The target is 2-C-methyl-D-erythritol 4-phosphate cytidylyltransferase from Planctomycetaceae.

Target sequence: MRIFALIPAAGRSRRMRTHKLLLPVGHRRVIDHLVTALAHATDEVFVLRRSDDVDLREALACHPGVHVVEAGSDPDEMRDSVQLLLDHISRTCRPADDDGWLLSPADHPVIERTVLELLIDAFRERSTAMHLPTYHERNGHPLLAPWALARRVRELPPTEGVNALKRLPDVEVVRHPVENPSILWDLDTPEDYERLLTTLETGDE

Starting nanobody, numbered sequentially along the chain: QVQLVESGGGLVQAGGSLRLSCAASGFTGDPILLAWYRQAPGKEREWVAAIFVVVGMIKYADSVKGRFTISRDNAKNTVYLQMNSLKPEDTAVYYCYVLSSRTYWGQGTQVTVSA

Predicted starting complex, target first:
């Protein structure tokens, strides 16, 4: 069983999505902490970037173990970016149906090690289900899904995002309550950023 | 030693405008985050506008979007808050906020918006 981490960072950054990845945390950037945590916890890490995103390309060059995929044209929505990554992994890695894909959205770039470990352990026990964390009954990030579901993203109505997979009648979703609100953080406020600095500087990945 | 001094507060009629200034001194490098907060009587302090300096991202609270503009003059080490279309619910003490190696707050300036 292999788990592939996906970071869809090719959006024109509605609300500064890719710029959030470049926010400073001490001597490093958010993206450095994110790819380090994912590379430690998963088998392969894939980042989709725009071809003209020089700053993100240069930041990722410090991580030679990370697979950097370029978008041929700018994707309009996160679903399109996810589909490009899924297609790339399908061609290059040939996943089995019970392999996993872990979606780390660029606009919610905070992932703690304990949350990753919880989801991955749960997926090993039940690799046919989609797994995600919740905080006070709100769905958070990341999500971890079987590769059998990766093929179904293309089947979703064109107006819907990846979250519509949860509404398919034959899809089981396991929600994992956690006491960590960081699974909801989108780094849109000064308070979210200050909490991020405290969390990442203590090495909580 | 870092000091933040706000100015530009006062009394204004609803629909009017004010420009707040925050003069910063004692910094040896660029801050990470510049913001304006406010605290109305009996309420908690809340942020209204912020500049994430390194990436150039600017954010506003929903309650002030389209009416307030945060800006910075690096040559003068000054942060501004242009407040237009003021409402009585904007009445508060406004605080300048700077994050660098640590957090710094100004003393606050009173803004009062009459009906």
């Amino acid at each position: 069983m292999r788990i592939f981490a996906l970071i869809p960072a090719a959006g024109r950054s509605r609300r500064m999505r890719t710029h959030k990845l470049l926010l400073p945390v001490g001597h490093r950037r958010v993206i450095d902490h994110l790819v380090t945590a994912l590379a430690h916890a998963t088998d392969e890490v894939f980042v989709l970037r725009r071809s003209d995103d020089v700053d993100l390309r240069e930041a990722l060059a410090c991580h030679p173990g990370v697979h950097v995929v370029e978008a041929g044209s700018d994707p309009d929505e996160m679903r399109d970016s996810v589909q490009l990554l899924l297609d790339h992994i399908s061609r290059t890695c040939r996943p089995a149906d019970d392999d996993g894909w872990l979606l780390s959205p660029a606009d919610h770039p905070v992932i703690e090690r304990t949350v990753l470990e919880l989801l991955i352990d749960a997926f090993r026990e039940r690799s046919t289900a989609m797994h995600l964390p919740t905080y006070h009954e709100r769905n958070g990030h990341p999500l971890l899904a079987p590769w059998a579901l990766a093929r179904r993203v293309r089947e979703l109505p064109p107006t819907e995002g990846v979250n519509a997979l949860k509404r398919l009648p034959d899809v089981e979703v396991v929600r994992h309550p956690v006491e960590n609100p960081s699974i909801l953080w989108d780094l849109d406020t000064p308070e979210d950023y200050e909490r991020l600095l405290t969390t990442l500087e203590t090495g909580d990945e | 030693q870092v000091q933040l001094v706000e100015s530009g507060g006062g009394l204004v009629q609803a629909g009017g405008s004010l420009r707040l200034s925050c003069a910063a001194s004692g910094f040896t490098g660029d801050p990470i985050l510049l913001a304006w907060y406010r605290q109305a009587p009996g309420k908690e302090r809340e942020w209204v506008a912020a500049i994430f300096v390194v990436v150039g991202m600017i954010k506003y609270a929903d309650s002030v979007k389209g009416r307030f503009t945060i800006s910075r003059d690096n040559a003068k080490n000054t942060v501004y808050l242009q407040m237009n279309s003021l409402k009585p619910e904007d009445t508060a003490v406004y605080y300048c906020y700077v994050l660098s190696s640590r957090t710094y707050w100004g003393q606050g300036t009173q803004v009062t918006v009459s009906a």

Every structure and outcome here comes from computation, and no affinity has been measured.

The first mutant carries M57H in the binder's CDR2, where the methionine only grazes target L187. It is expected to be a much weaker binder than its parent, the starting design. The model cannot place it on the target with confidence. So light a contact does not explain the loss, though a rigid, polar ring may fit less easily than a flexible methionine.

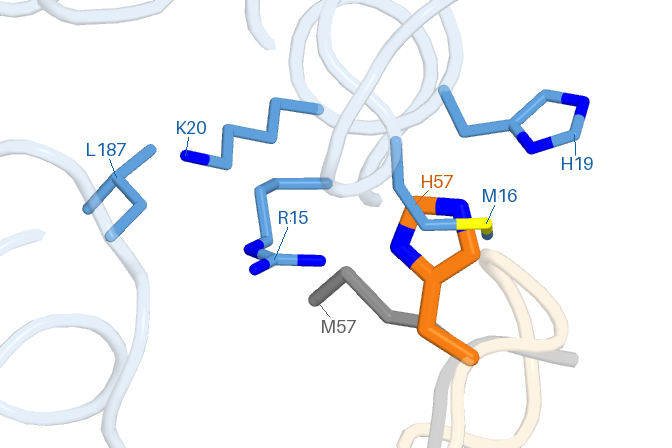
M57H laid onto the parent's pose near target H19, K20 and L187, with the old side chain gray, the new one orange and the target's residues blue. Dashes in these pictures mark polar contacts in a single prediction; the text counts only contacts that most of the models share.

F52T, also in CDR2, replaces a phenylalanine that packs against target L23 and Y193. A much weaker binder is expected, and no reliable pose emerges. The ring links two stretches of the target that lie far apart in sequence, and a small, polar threonine probably cannot span them.

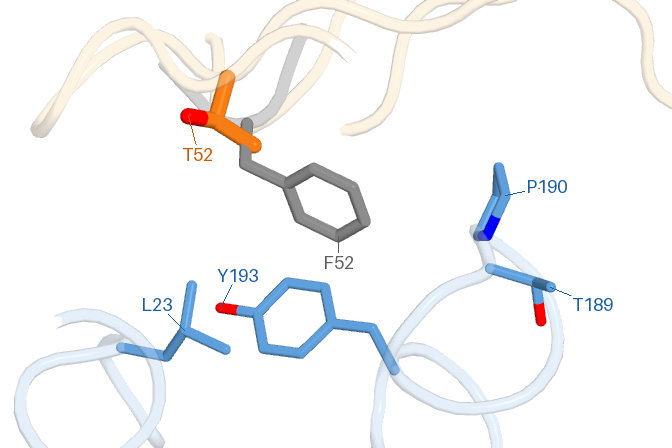
F52T laid onto the parent's pose, with target L23, P190 and Y193.

Binder A50, in CDR2, rests against P190 in a target helix, and A50W swaps its methyl group for an indole. This mutant is expected to bind far more weakly, and its position on the target is uncertain. If an alanine already reaches the proline, there is probably no room for tryptophan.

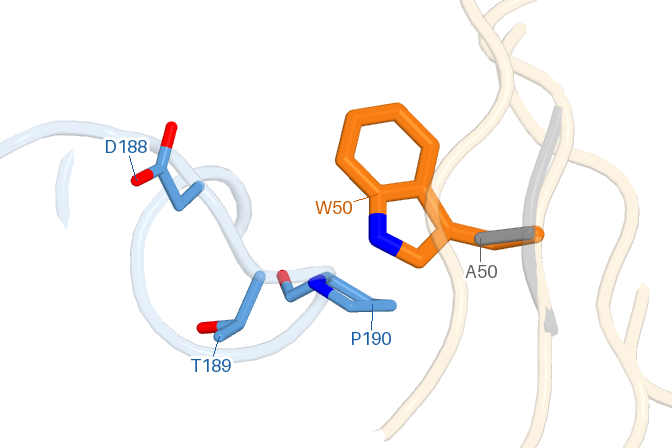
A50W laid onto the parent's pose, with target D188, T189 and P190.

F52V puts a valine in place of the ring that touches target L23 and Y193. The expectation is a much weaker binder, without a dependable pose. Valine is shaped like threonine but has no hydroxyl, so being nonpolar does not appear to be enough here.

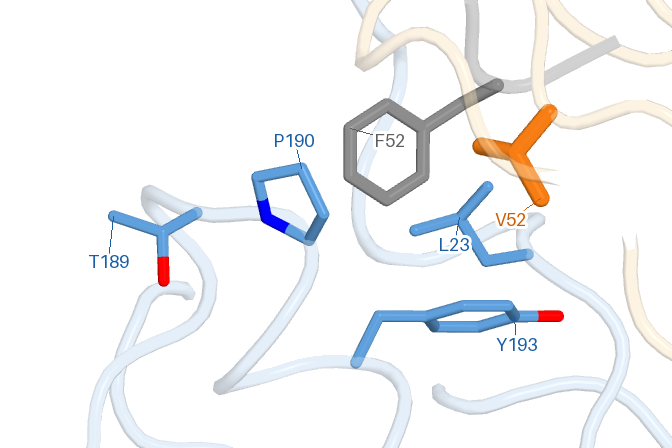
F52V, with target L23, P190 and Y193.

In CDR3, T103K changes a threonine that makes only glancing contact with target E194. The mutant is expected to be a much stronger binder, and it becomes the parent. K103 forms a salt bridge with E194, and binder L99 now packs against the same glutamate. Lysine's length and positive charge likely let it pair with a carboxylate that threonine could hardly reach.

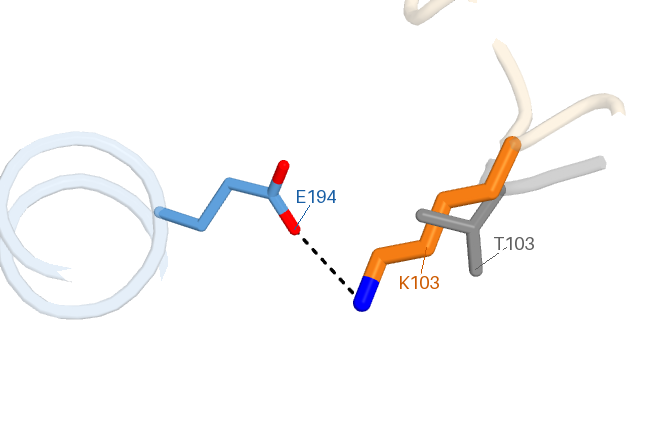
T103K, with target E194.

L33F alters the CDR1 leucine that lies against target P190. Compared with the new parent, it is expected to be a far weaker binder. No trustworthy pose is found. Phenylalanine is still hydrophobic, so the likely difficulty is fitting a broad, flat ring where the branched leucine sat.

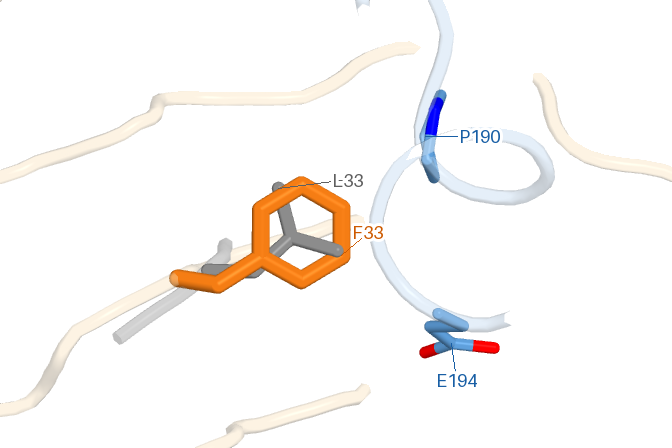
L33F, with target P190 and E194.

With F52N, an asparagine replaces the binder's ring between target L23 and Y193. Much weaker binding is expected, and the model settles on no clear placement. A short, polar amide is presumably a poor partner for these largely nonpolar side chains.

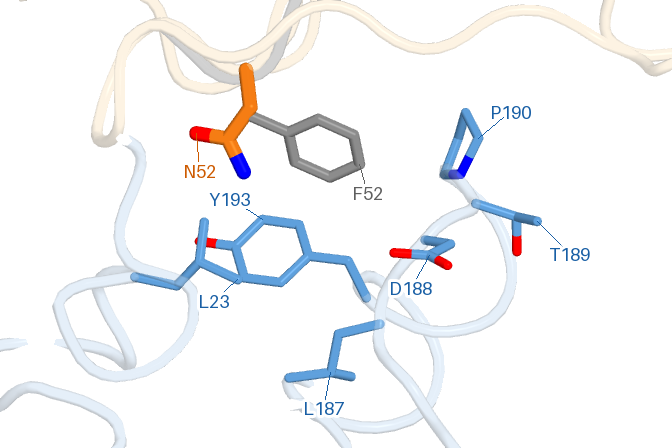
F52N laid onto the parent's pose, with target L23, T189, P190 and Y193.

L33A trims the leucine that contacts target P190 down to a methyl group. This mutant is expected to be a much weaker binder and cannot be positioned reliably. Alanine probably leaves a gap beside the proline. Together with L33F, this suggests that the position tolerates neither much more bulk nor much less.

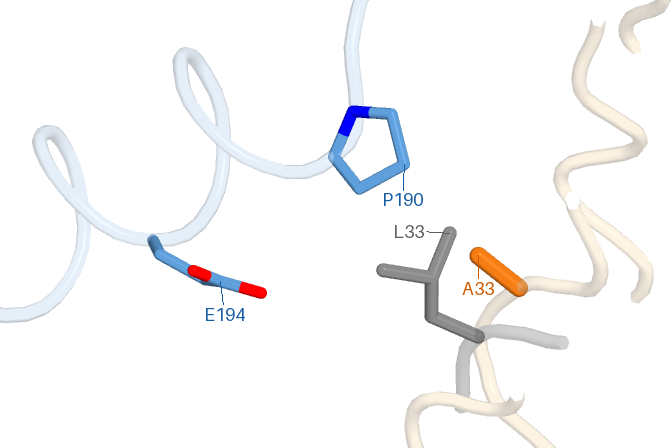
L33A, with target P190 and E194.

L33Y exchanges the same P190-facing leucine for tyrosine. Here too a far weaker binder is expected, and the pose is unresolved. Tyrosine likely shares phenylalanine's problem of shape, and its hydroxyl offers no evident compensation.

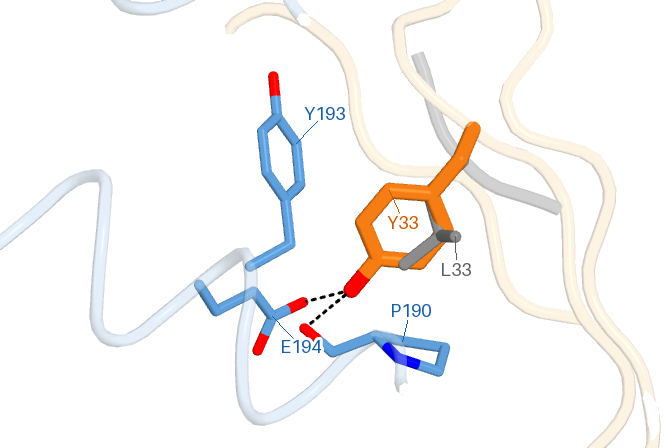
L33Y, with target P190, Y193 and E194.

In the current parent, binder M57 lies against target T18 and K20, and M57Y makes it a tyrosine. The mutant is expected to bind much more weakly. Y57 keeps the contact with T18 and gains a hydrogen bond to target D188, but it leaves K20, and binder L99 no longer packs against E194. The new hydrogen bond apparently does not make up for the lost packing. As with histidine, a rigid ring may adapt to this site less well than methionine does.

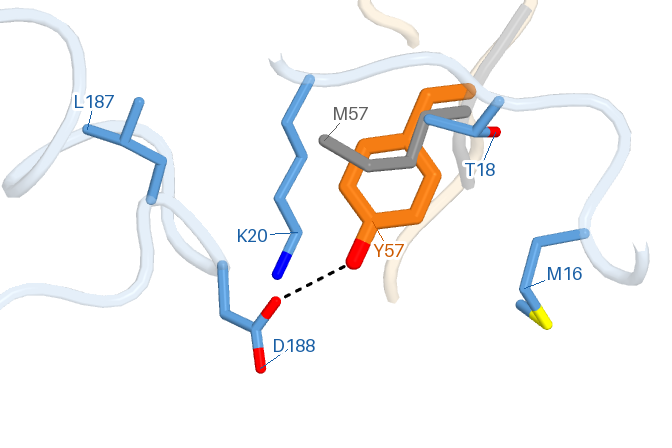
M57Y, with target T18, K20 and D188.

F52M offers a long, flexible side chain in place of the phenylalanine touching target L23 and Y193. It is expected to be a much weaker binder. M52 still reaches both residues, and binder L33 gains contact with E194, but the salt bridge from K103 to E194 disappears. Methionine may lack the flat, rigid surface that holds the rest of the interface in register. Touching the same residues does not guarantee the same fit.

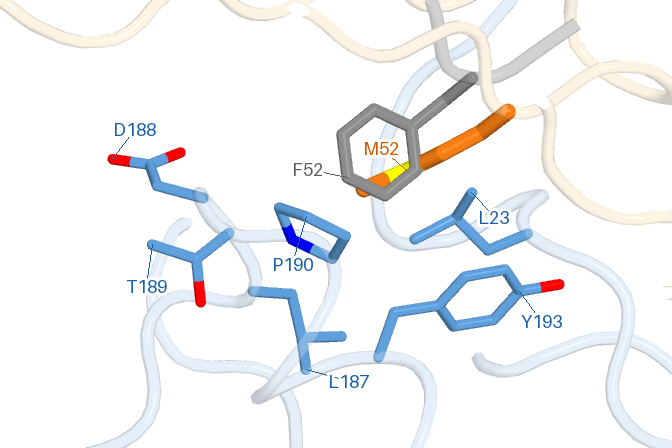
F52M, with target L23, P190 and Y193.

F52L tries leucine at the binder's contact with target L23 and Y193. A far weaker binder is expected, with no convincing pose. Even a sizeable hydrophobic residue does not stand in for phenylalanine, which points to the size and shape of the aromatic ring as what matters.

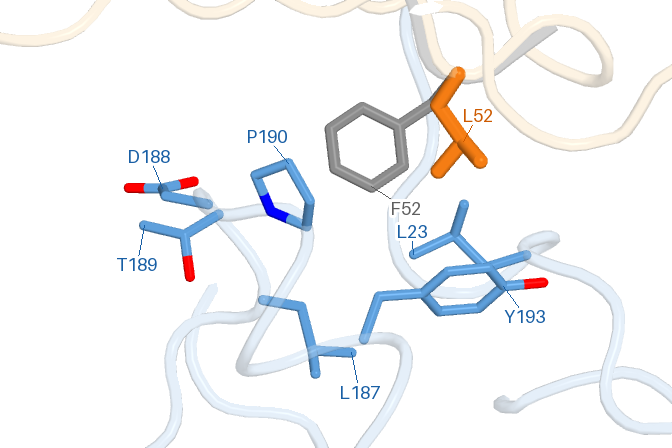
F52L laid onto the parent's pose, with target L23, P190 and Y193.

L99K, in CDR3, puts a positive charge where a leucine packs against target E194. This mutant is expected to bind about as well as the parent, and the edit is not kept. K99 only brushes target E194 and L197 and forms no salt bridge. Elsewhere, binder L33 gains contact with E194, and framework W47 makes a hydrogen bond to target E191. These gains may offset the lost packing. With K103 already paired to E194, another lysine nearby seems to add little.

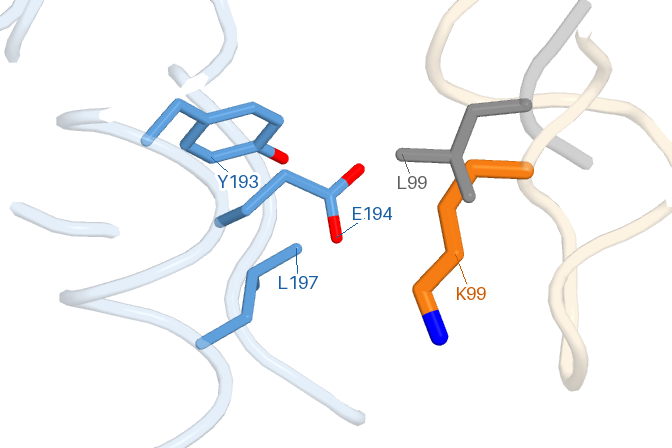
L99K, with target Y193, E194 and L197.

Binder V55, in CDR2, nestles against target H19, L22 and L23, and V55F enlarges it. The mutant is expected to be a much weaker binder, and the model gives it no firm placement. A compact valine already meets this surface closely, so a phenyl ring probably crowds it.

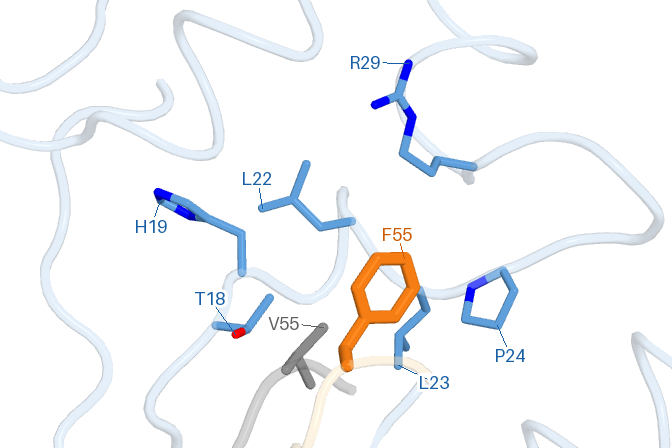
V55F, with target H19, L22, L23 and P24.

K59H changes the CDR2 lysine that packs against D188, in a target loop, and forms a salt bridge with it. Much weaker binding is expected. H59 still touches D188 and makes a hydrogen bond to it, but the salt bridge is gone. Histidine is mostly uncharged at neutral pH, so the result suggests that this aspartate favors a full positive charge.

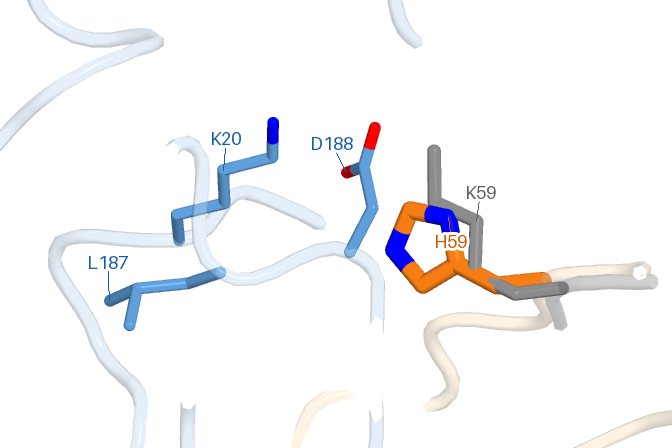
K59H, with target K20, L187 and D188.

I32L, in CDR1, moves the branch point of a side chain that packs against target Y193. The mutant is expected to be a stronger binder, and it becomes the parent, with K103 retained. L32 lies against P24, in a target loop, instead of Y193. Leucine and isoleucine are alike in size and hydrophobicity, so the gain likely comes from shape. The leucine joins binder V54 at P24, while F52 continues to cover Y193.

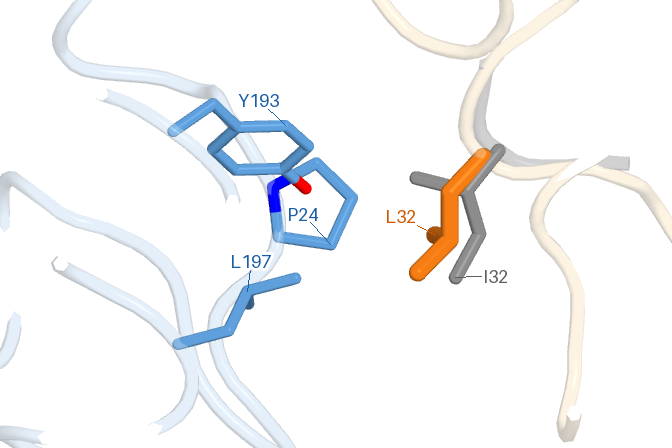
I32L, with target P24, Y193 and L197.

K103Y replaces the lysine that forms a salt bridge with target E194. This mutant is expected to be a weaker binder than the parent. Y103 makes no lasting contact with the target, and binder L99 loses its packing against E194. This largely undoes the contacts gained with T103K, and it suggests that lysine helps through its charge and flexible reach rather than its bulk.

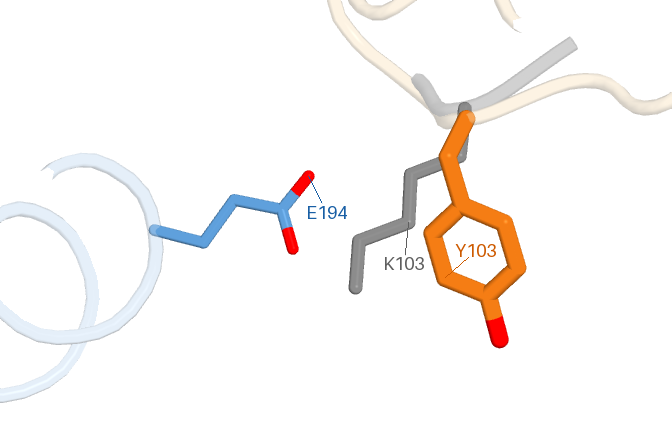
K103Y, with target E194.

The best design overall carries T103K and I32L. It is expected to be a much stronger binder than the starting nanobody, and its interface is predicted with confidence.

Final sequence: QVQLVESGGGLVQAGGSLRLSCAASGFTGDPLLLAWYRQAPGKEREWVAAIFVVVGMIKYADSVKGRFTISRDNAKNTVYLQMNSLKPEDTAVYYCYVLSSRKYWGQGTQVTVSA

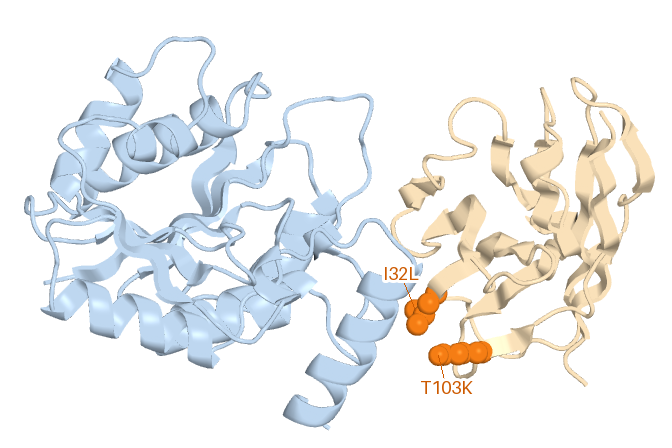
The whole final complex, with the target pale blue, the binder pale orange and the side chains changed by I32L and T103K as orange spheres.

Against this target, the predictions favor closely fitted nonpolar side chains supported by well-placed positive charges. At binder position 52 they favor phenylalanine, which in the final design packs against target L23, T189 and Y193. All the replacements tried there fare much worse, although none is aromatic. Target P190 is covered by binder L33, A50 and W47, with the tryptophan also touching T189 and E191 but never itself edited. Leucine is preferred at 33 over both alanine and aromatic rings, and alanine is preferred at 50 over tryptophan. Along target L22, L23 and P24, the favored binder residues are a compact valine at 55 and leucine at 32, beside the untested V54. A flexible methionine suits position 57, next to target K20.

For the target's acidic residues, the predictions favor lysine at binder position 59 to pair with D188 and at 103 to pair with E194. Binder Y97 also makes a hydrogen bond to E194 and L99 packs against it, though position 99 accepts lysine with little predicted change. The edits to avoid are those that remove the ring at 52, shrink 33, bring rings into 33, 50, 55 or 57, or trade either salt bridge for a neutral side chain, even one that can form a hydrogen bond.